The target is ribonuclease P/MRP protein subunit POP5 from Strongyloidea.

Target sequence: MVKFKSRYILVEIESVSESKLSLTPTTLFACIAEKVGEFHGDFGFAFVKSGLAVKVVDGDVALIRVESSSEKFVTTVLPFITTVAGFEVTMRSLFIGRSIRACEKFLIRYRRNELHSLLRHAETGIEKKTILKALNSVSGKLSE

Starting minibinder: QSSYLKLFLEAFDEFLDHSREERRREKEKRGNDGYYDGDGFAEFLRLFRRFFRRFIRAIIAAQ

Modelled complex:
């Protein structure tokens, strides 16, 4: 007897046209569900009925809950989703975790690395002073 | 040069710690049943987006 387990797919969504994305869990669900049905037929429709939920969409990041044996239904279709609600997009799976907290920990590490790279490219004298002012503003608000 | 990166990461960690405490206080006010893991993650994402916009604007302004 196999017990069902959930997995959480952390998805990054990039706008191709530089337009502000205004995606919702409902819009993203509909798009994924359509592609899953197209790619996987009756097995895809069964998965969409009970094994797929879009938990969060916030700008360029989405959190998708799937049944653990079925994450490939989502990961295989993401590269082929290029338009959602009229927005041209690129989607990719960043991480598949066993809990939302695991996805949070991954995203913190992922974003820190991204910021590390951006800061490295911005290491001129003027850029350093501007970035330092921004950092001090954030620290000042937090220090009491 | 790498000292600026260290300062940035420390400020980011302080920002995250403040954010986690703020979310904990909201959960206590609403009770355990009124706060879901999904809602906490959504708030986490909003904080990241605000922090990223501030940082990106600083880099662009320096260009």

Every structure here is a computed model, and every verdict on binding is a prediction drawn from it rather than a measurement.

## Step 1: Phe44

Q: The starting design is our incumbent, and the model cannot place it reliably on the target, so its residues have no known partners. What happens with Phe44→Ser, in the binder's second helix?

A: Predicted binding is reduced, and the swap is dropped. The placement stays uncertain, so contacts cannot tell us why, though serine gives up a large nonpolar surface and favors a helix less.

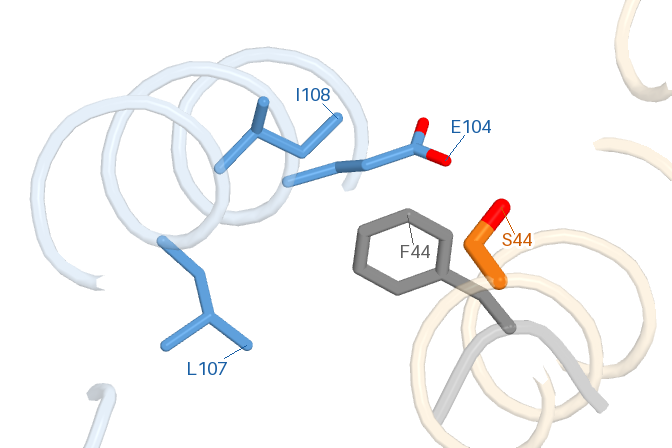
Phe44→Ser near the target's Glu104, Leu107 and Ile108, with the old side chain gray, the new one orange and target residues blue. These views use one predicted model apiece and draw its polar contacts as dashes; the text goes by what most predictions agree on, which may be fewer bonds.

## Step 2: Phe8 and Asp13

Q: Neither Phe8 nor Asp13, both in the binder's first helix, has an established contact. How does Phe8→Gln with Asp13→Ala fare?

A: This pair also leaves predicted binding reduced. The binder still has no dependable position. An aromatic ring and a negative charge go at once, and we cannot say which matters.

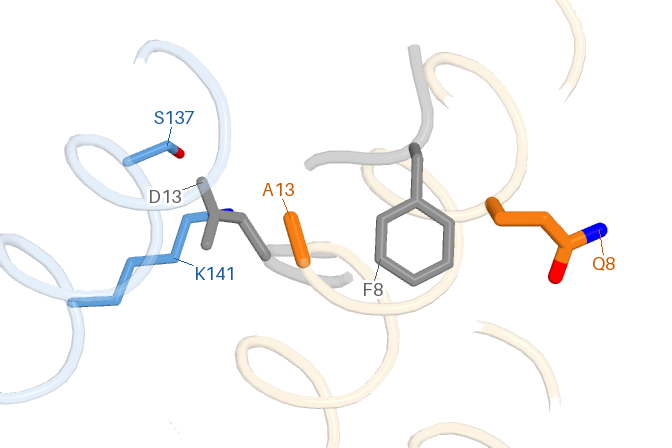
Phe8→Gln and Asp13→Ala with the target's Ser137 and Lys141, the old binder laid onto the new pose.

## Step 3: Asp13

Q: What about Asp13→Ala alone, again on the starting design, where the aspartate has no known partner?

A: Predicted binding is reduced, so the starting design remains the incumbent. Alanine here is unfavorable even with Phe8 intact. Perhaps the position prefers a polar side chain, but no reliable contacts are available to support that.

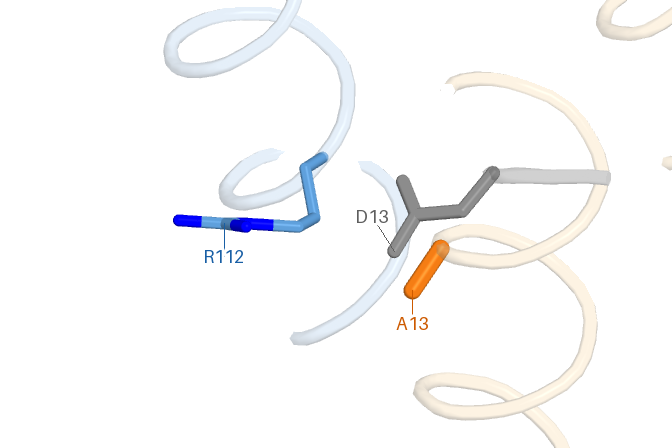
Asp13→Ala with the target's Arg112.

## Step 4: Asp13 and Gly38

Q: Gly38, in the binder's second helix, has no side chain and, like Asp13, no known partner. What follows from Asp13→Asn with Gly38→Glu?

A: Predicted binding is improved, and both swaps enter the new incumbent. The binder now has a credible position, with Glu38 lying against the target's Lys55, a strand residue, and forming a salt bridge to it. Asn13 makes no lasting contact. The charge pair may help locate the binder, and glutamate suits a helix better than glycine, but neither swap is tested alone.

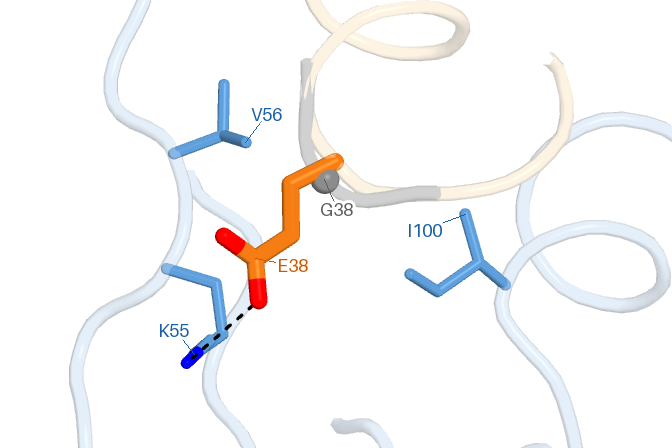
Gly38→Glu with the target's Lys55, Val56 and Ile100.

## Step 5: Leu16 and Ile59

Q: Leu16, in the first helix, rests on the target's Ile108, while Ile59, in the second, meets the target's Leu119. What do Leu16→Glu and Ile59→Phe do?

A: They leave predicted binding reduced, and we discard them. The model can no longer settle on a placement. Glutamate brings charge to a nonpolar contact and phenylalanine adds bulk to another, so either could be responsible.

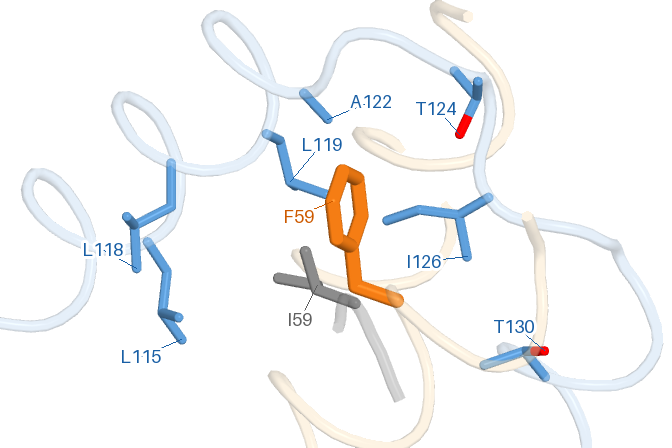
Ile59→Phe with the target's Leu115, Leu118, Leu119, Ala122, Thr124, Ile126 and Thr130, the variant laid onto the earlier design's pose.

## Step 6: Phe44 and Arg50

Q: In the incumbent, Phe44 lies across the target's Glu104 and Ile108, and Arg50, on the same binder helix, has no regular partner. Where do Phe44→Gly and Arg50→Asn take us?

A: Predicted binding is sharply reduced, and the incumbent stays. The docking becomes uncertain. Glycine removes the whole side chain that covered the target's helix, which agrees with the setback from serine in step 1. Both new residues are also poor helix formers, so Asn50 may share the blame.

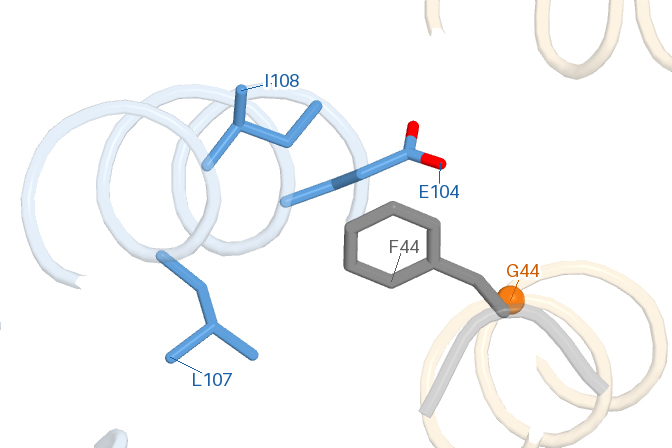
Phe44→Gly with the target's Glu104, Leu107 and Ile108.

## Step 7: Tyr36 and Ile56

Q: Tyr36 sits in the binder's loop with no lasting hold on the target, while Ile56, in the second helix, touches the target's Leu115 and Leu118. What is the effect of Tyr36→Pro with Ile56→Leu?

A: The result is reduced predicted binding, so neither is kept. No trustworthy arrangement emerges. Proline restricts the loop's backbone, and leucine branches differently from isoleucine, which could spoil a close fit.

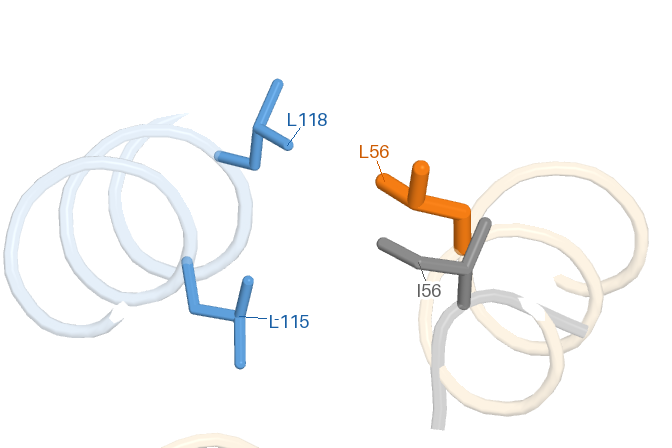
Ile56→Leu with the target's Leu115 and Leu118.

## Step 8: Phe48 and Phe52

Q: Along the second helix, Phe48 contacts the target's Leu107 and Arg111, and Phe52 contacts its Arg111 and Leu115. How does the design respond to Phe48→Tyr with Phe52→Ser?

A: Predicted binding is reduced, and the pair is set aside. The binder loses its defined position. Tyrosine's hydroxyl may be awkward beside the target's leucine, or serine may be too short to reach the target's surface.

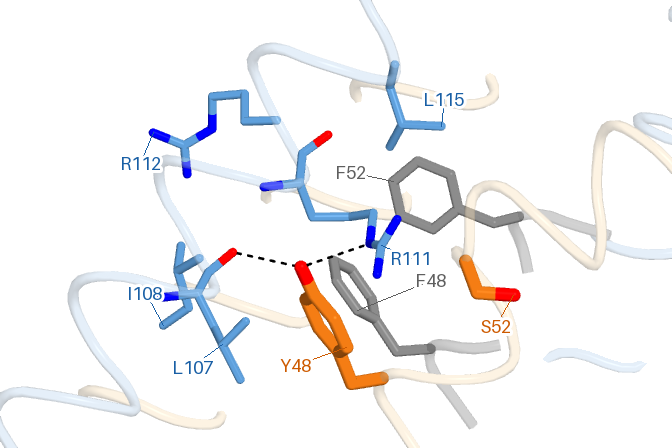
Phe48→Tyr and Phe52→Ser with the target's Leu107, Ile108, Arg111, Arg112 and Leu115.

## Step 9: Leu16 and Phe48

Q: Leu16 still meets the target's Ile108, and Phe48 its Leu107 and Arg111. What if we make Leu16→Phe and Phe48→Val?

A: Again predicted binding is reduced, and the incumbent holds. The placement is unreliable. Both positions stay nonpolar, which suggests that shape matters too: the ring may crowd position 16, or short, beta-branched valine may suit helical position 48 poorly.

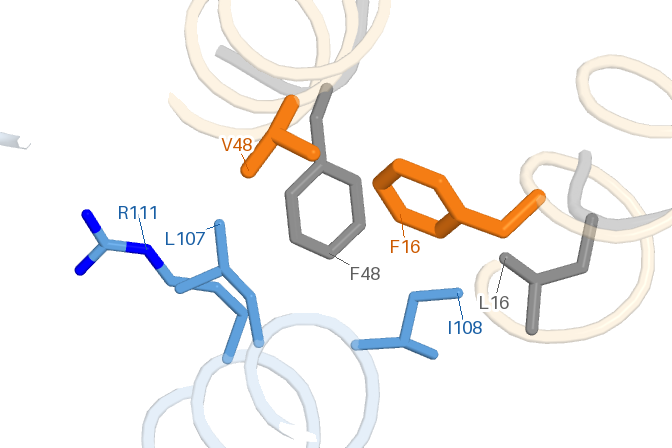
Phe48→Val and Leu16→Phe with the target's Leu107, Ile108 and Arg111.

## Step 10: Phe52

Q: The ring of Phe52 sits against the target's Arg111 and Leu115. What does Phe52→Gln do by itself?

A: Predicted binding is greatly improved, and this becomes the incumbent. Gln52 only grazes the target's Leu115, but the binder's first helix gains contacts: Tyr4 with the target's Leu132, Leu7 with Leu135 and Phe8 with His116. The binder's Phe44 loses touch with the target's Glu104.

The likely reading is that the ring kept the binder from seating fully, while a slimmer, flexible side chain lets it settle. Serine in step 8 also removed the ring, but it is much shorter and came with another swap.

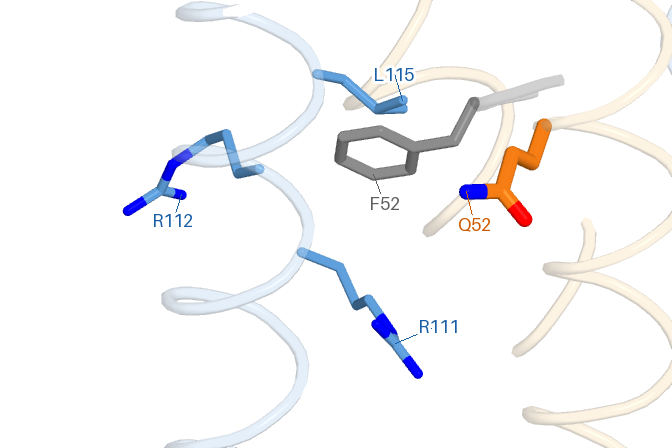
Phe52→Gln with the target's Arg111, Arg112 and Leu115.

## Step 11: Tyr36 and Phe48

Q: Phe48 now leans on the target's Arg111 and Leu115, and Tyr36 in the loop still has no partner. What comes of Tyr36→Asp with Phe48→Leu?

A: With these two, predicted binding is improved, and both are carried forward. Leu48 fits against the target's Leu107 and Arg111, while Asp36 stays free of the target. The binder's Gln52 gains a hydrogen bond to the target's Arg111, and Phe44 regains Glu104. Some contacts lapse: the binder's Phe12, Asp37 and Phe44 leave the target's Leu115, Ile100 and Leu107, respectively.

Leucine may offer enough reach without a ring's bulk, which would fit the earlier results with tyrosine and valine. All three came with other swaps, however, and Asp36 may contribute here.

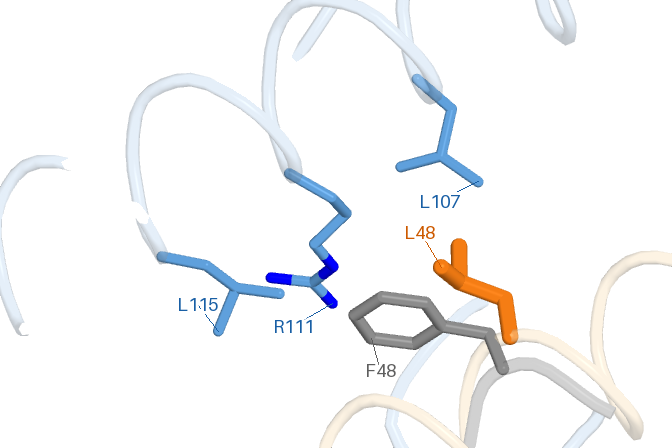
Phe48→Leu with the target's Leu107, Arg111 and Leu115.

## Step 12: Phe51 and Phe55

Q: Phe51 and Phe55, in the second helix, both touch the target's Leu115 and Val138, and Phe51 also reaches its Leu142. What happens with Phe51→Tyr and Phe55→Tyr?

A: Predicted binding is reduced by a wide margin, and both are rejected. The model loses its clear placement of the binder. Each swap adds only a hydroxyl, but this nonpolar patch probably offers it neither room nor a hydrogen-bond partner. We cannot tell which tyrosine costs more.

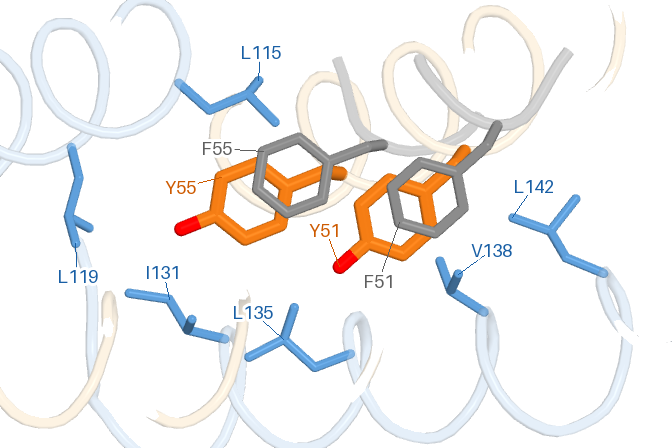
Phe55→Tyr and Phe51→Tyr with the target's Leu115, Leu119, Ile131, Leu135, Val138 and Leu142.

## Step 13: Gln1 and Ile60

Q: Gln1, at the binder's tip, just brushes the target's Arg120, and Ile60, late in the second helix, has no consistent contact. Do Gln1→Ser and Ile60→Leu matter?

A: Predicted binding is essentially unchanged, so we keep the incumbent. Neither new residue engages the target, and the binder's Ile56 slips off the target's Leu118. Both swapped positions seem peripheral.

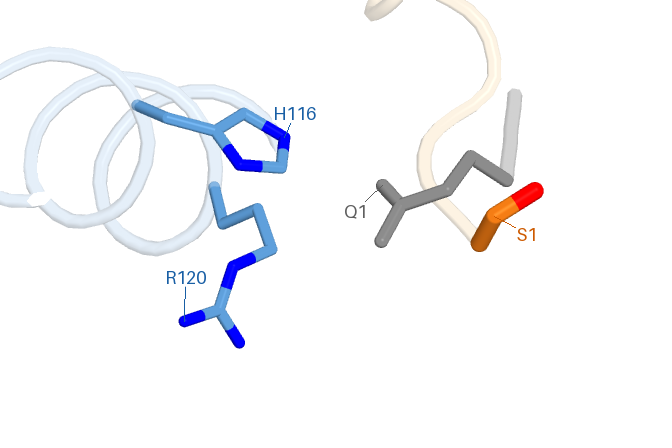
Gln1→Ser with the target's His116 and Arg120.

## Step 14: Phe51

Q: Phe51 spans the target's Leu115, Val138 and Leu142. How does Phe51→Val fare?

A: Predicted binding is heavily reduced, and phenylalanine stays. Val51 makes no sustained contact, and the first helix changes partners. The binder's Phe8 leaves the target's Arg112, Leu115 and His116 for Ala134, its Leu5 meets the target's Leu119, and its Tyr4 hydrogen-bonds to the target's Lys128. Valine is probably too short to bridge the patch, and the new contacts do not compensate. Together with step 12, this points to a need for a large, wholly nonpolar side chain.

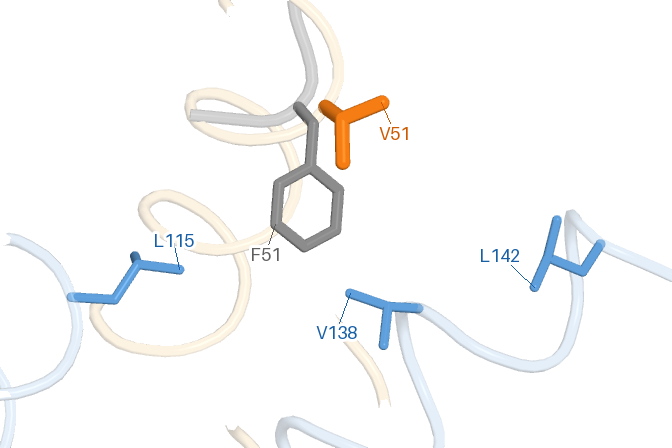
Phe51→Val with the target's Leu115, Val138 and Leu142.

## Step 15: Phe44 and Ile60

Q: Phe44 covers the target's Glu104 and Ile108, while Ile60 has no partner. What do we get from Phe44→Leu with Ile60→Leu?

A: We get reduced predicted binding, and the incumbent is retained. Leu44 keeps the same partners and Leu60 finds none. The binder's Asp37, Phe41 and Phe55 even pick up the target's Ile100, Cys103 and Leu119, respectively, so the contacts alone do not explain the loss. Because Ile60→Leu was part of a neutral pair in step 13, suspicion falls on position 44, where leucine may cover less surface than the ring.

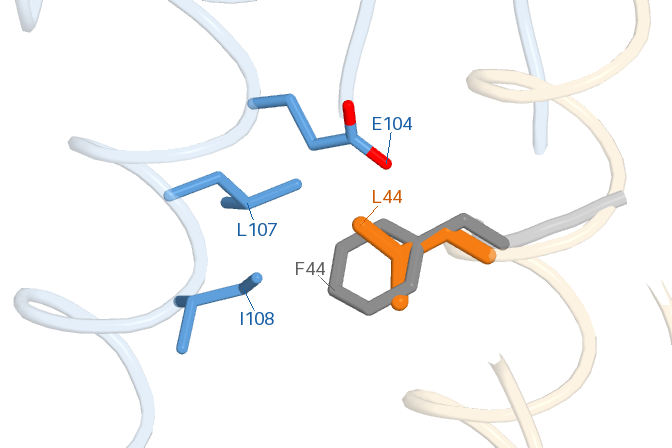
Phe44→Leu with the target's Glu104, Leu107 and Ile108.

## Step 16: Arg23 and Arg53

Q: Arg23, in the first helix, forms a salt bridge with the target's Glu104, and Arg53, in the second, has no stable contact. What follows from Arg23→Leu and Arg53→Leu?

A: Predicted binding is strongly reduced, and both swaps are dropped. The binder shifts: Leu23 holds nothing, while Leu53 lands on the target's Val138, Ser139 and Leu142. The binder's Leu5 and Phe55 reach the target's Leu119 and its Arg49 hydrogen-bonds to the backbone of the target's Asp58, but its Tyr4 loses the target's Lys128, Ile131 and Leu132. Losing the salt bridge may loosen the original arrangement, and a new nonpolar spot may draw the binder into a poorer one.

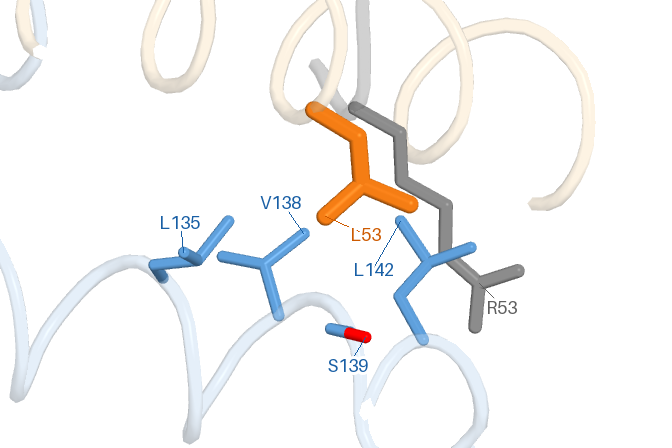
Arg53→Leu with the target's Leu135, Val138, Ser139 and Leu142, the old binder laid onto the new pose.

## Step 17: Ser2

Q: Ser2, just ahead of the first helix, has no regular contact with the target. What does Ser2→Glu do?

A: It leaves predicted binding about unchanged and is not adopted. Glu2 finds no partner either, and the binder's Leu9 loses contact with the target's Arg112. A charge with nothing to pair with apparently adds little.

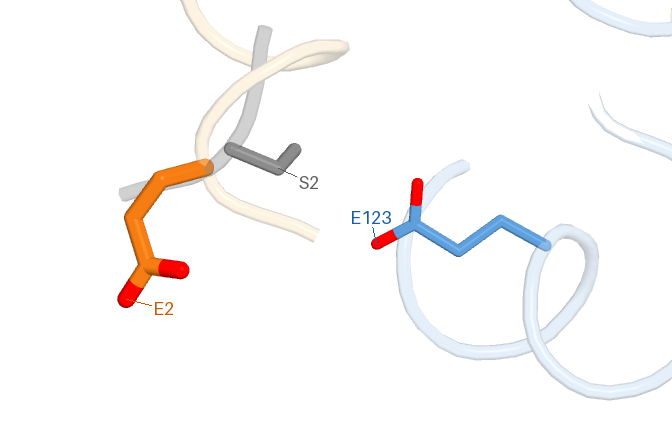
Ser2→Glu with the target's Glu123.

## The design and its target

The best design is the incumbent from step 11, carrying Asp13→Asn, Tyr36→Asp, Gly38→Glu, Phe48→Leu and Phe52→Gln. Its predicted binding is greatly improved over the start, and the model places it with confidence.

Final sequence: QSSYLKLFLEAFNEFLDHSREERRREKEKRGNDGYDDEDGFAEFLRLLRRFQRRFIRAIIAAQ

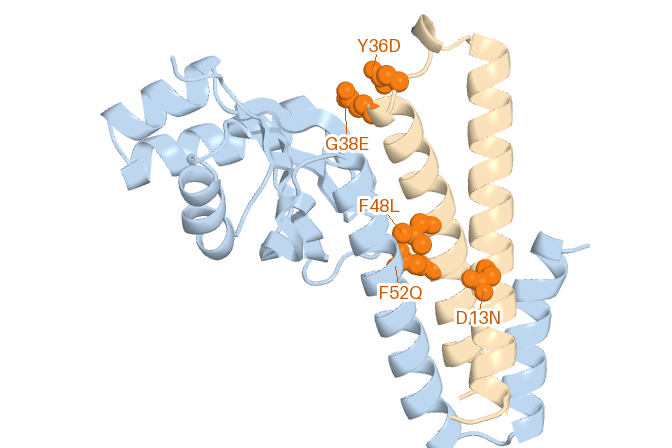
The whole final complex, with the target pale blue, the binder pale orange and the side chains that differ from the start as orange spheres.

What does this target want? The predictions favor nonpolar side chains along its helices. The binder's Phe51 and Phe55 cover the patch around the target's Leu115 and Val138, and Phe44 does better against the target's Glu104 and Ile108 than any smaller residue tried. From the first helix, Tyr4 and Leu7 meet the target's Leu132, Phe8 its Leu115 and Leu119, and Phe12 and Leu16 its Ile108. The binder's Phe41 and Leu45 extend the contact onto the target's strands, although they are never varied.

Beside the target's Arg111, the predictions favor less bulk: glutamine at binder position 52 and, less certainly, leucine at 48. Charges appear useful where they have partners, with the binder's Glu38, Arg23 and Arg49 pairing with the target's Lys55, Glu104 and Asp58, though none is tested alone. Binder positions 1, 2 and 60 seem tolerant.

The predictions argue against shrinking Phe44 or Phe51, adding hydroxyls to the Phe51 and Phe55 pair, keeping phenylalanine at 52, and trading both Arg23 and Arg53 for leucine.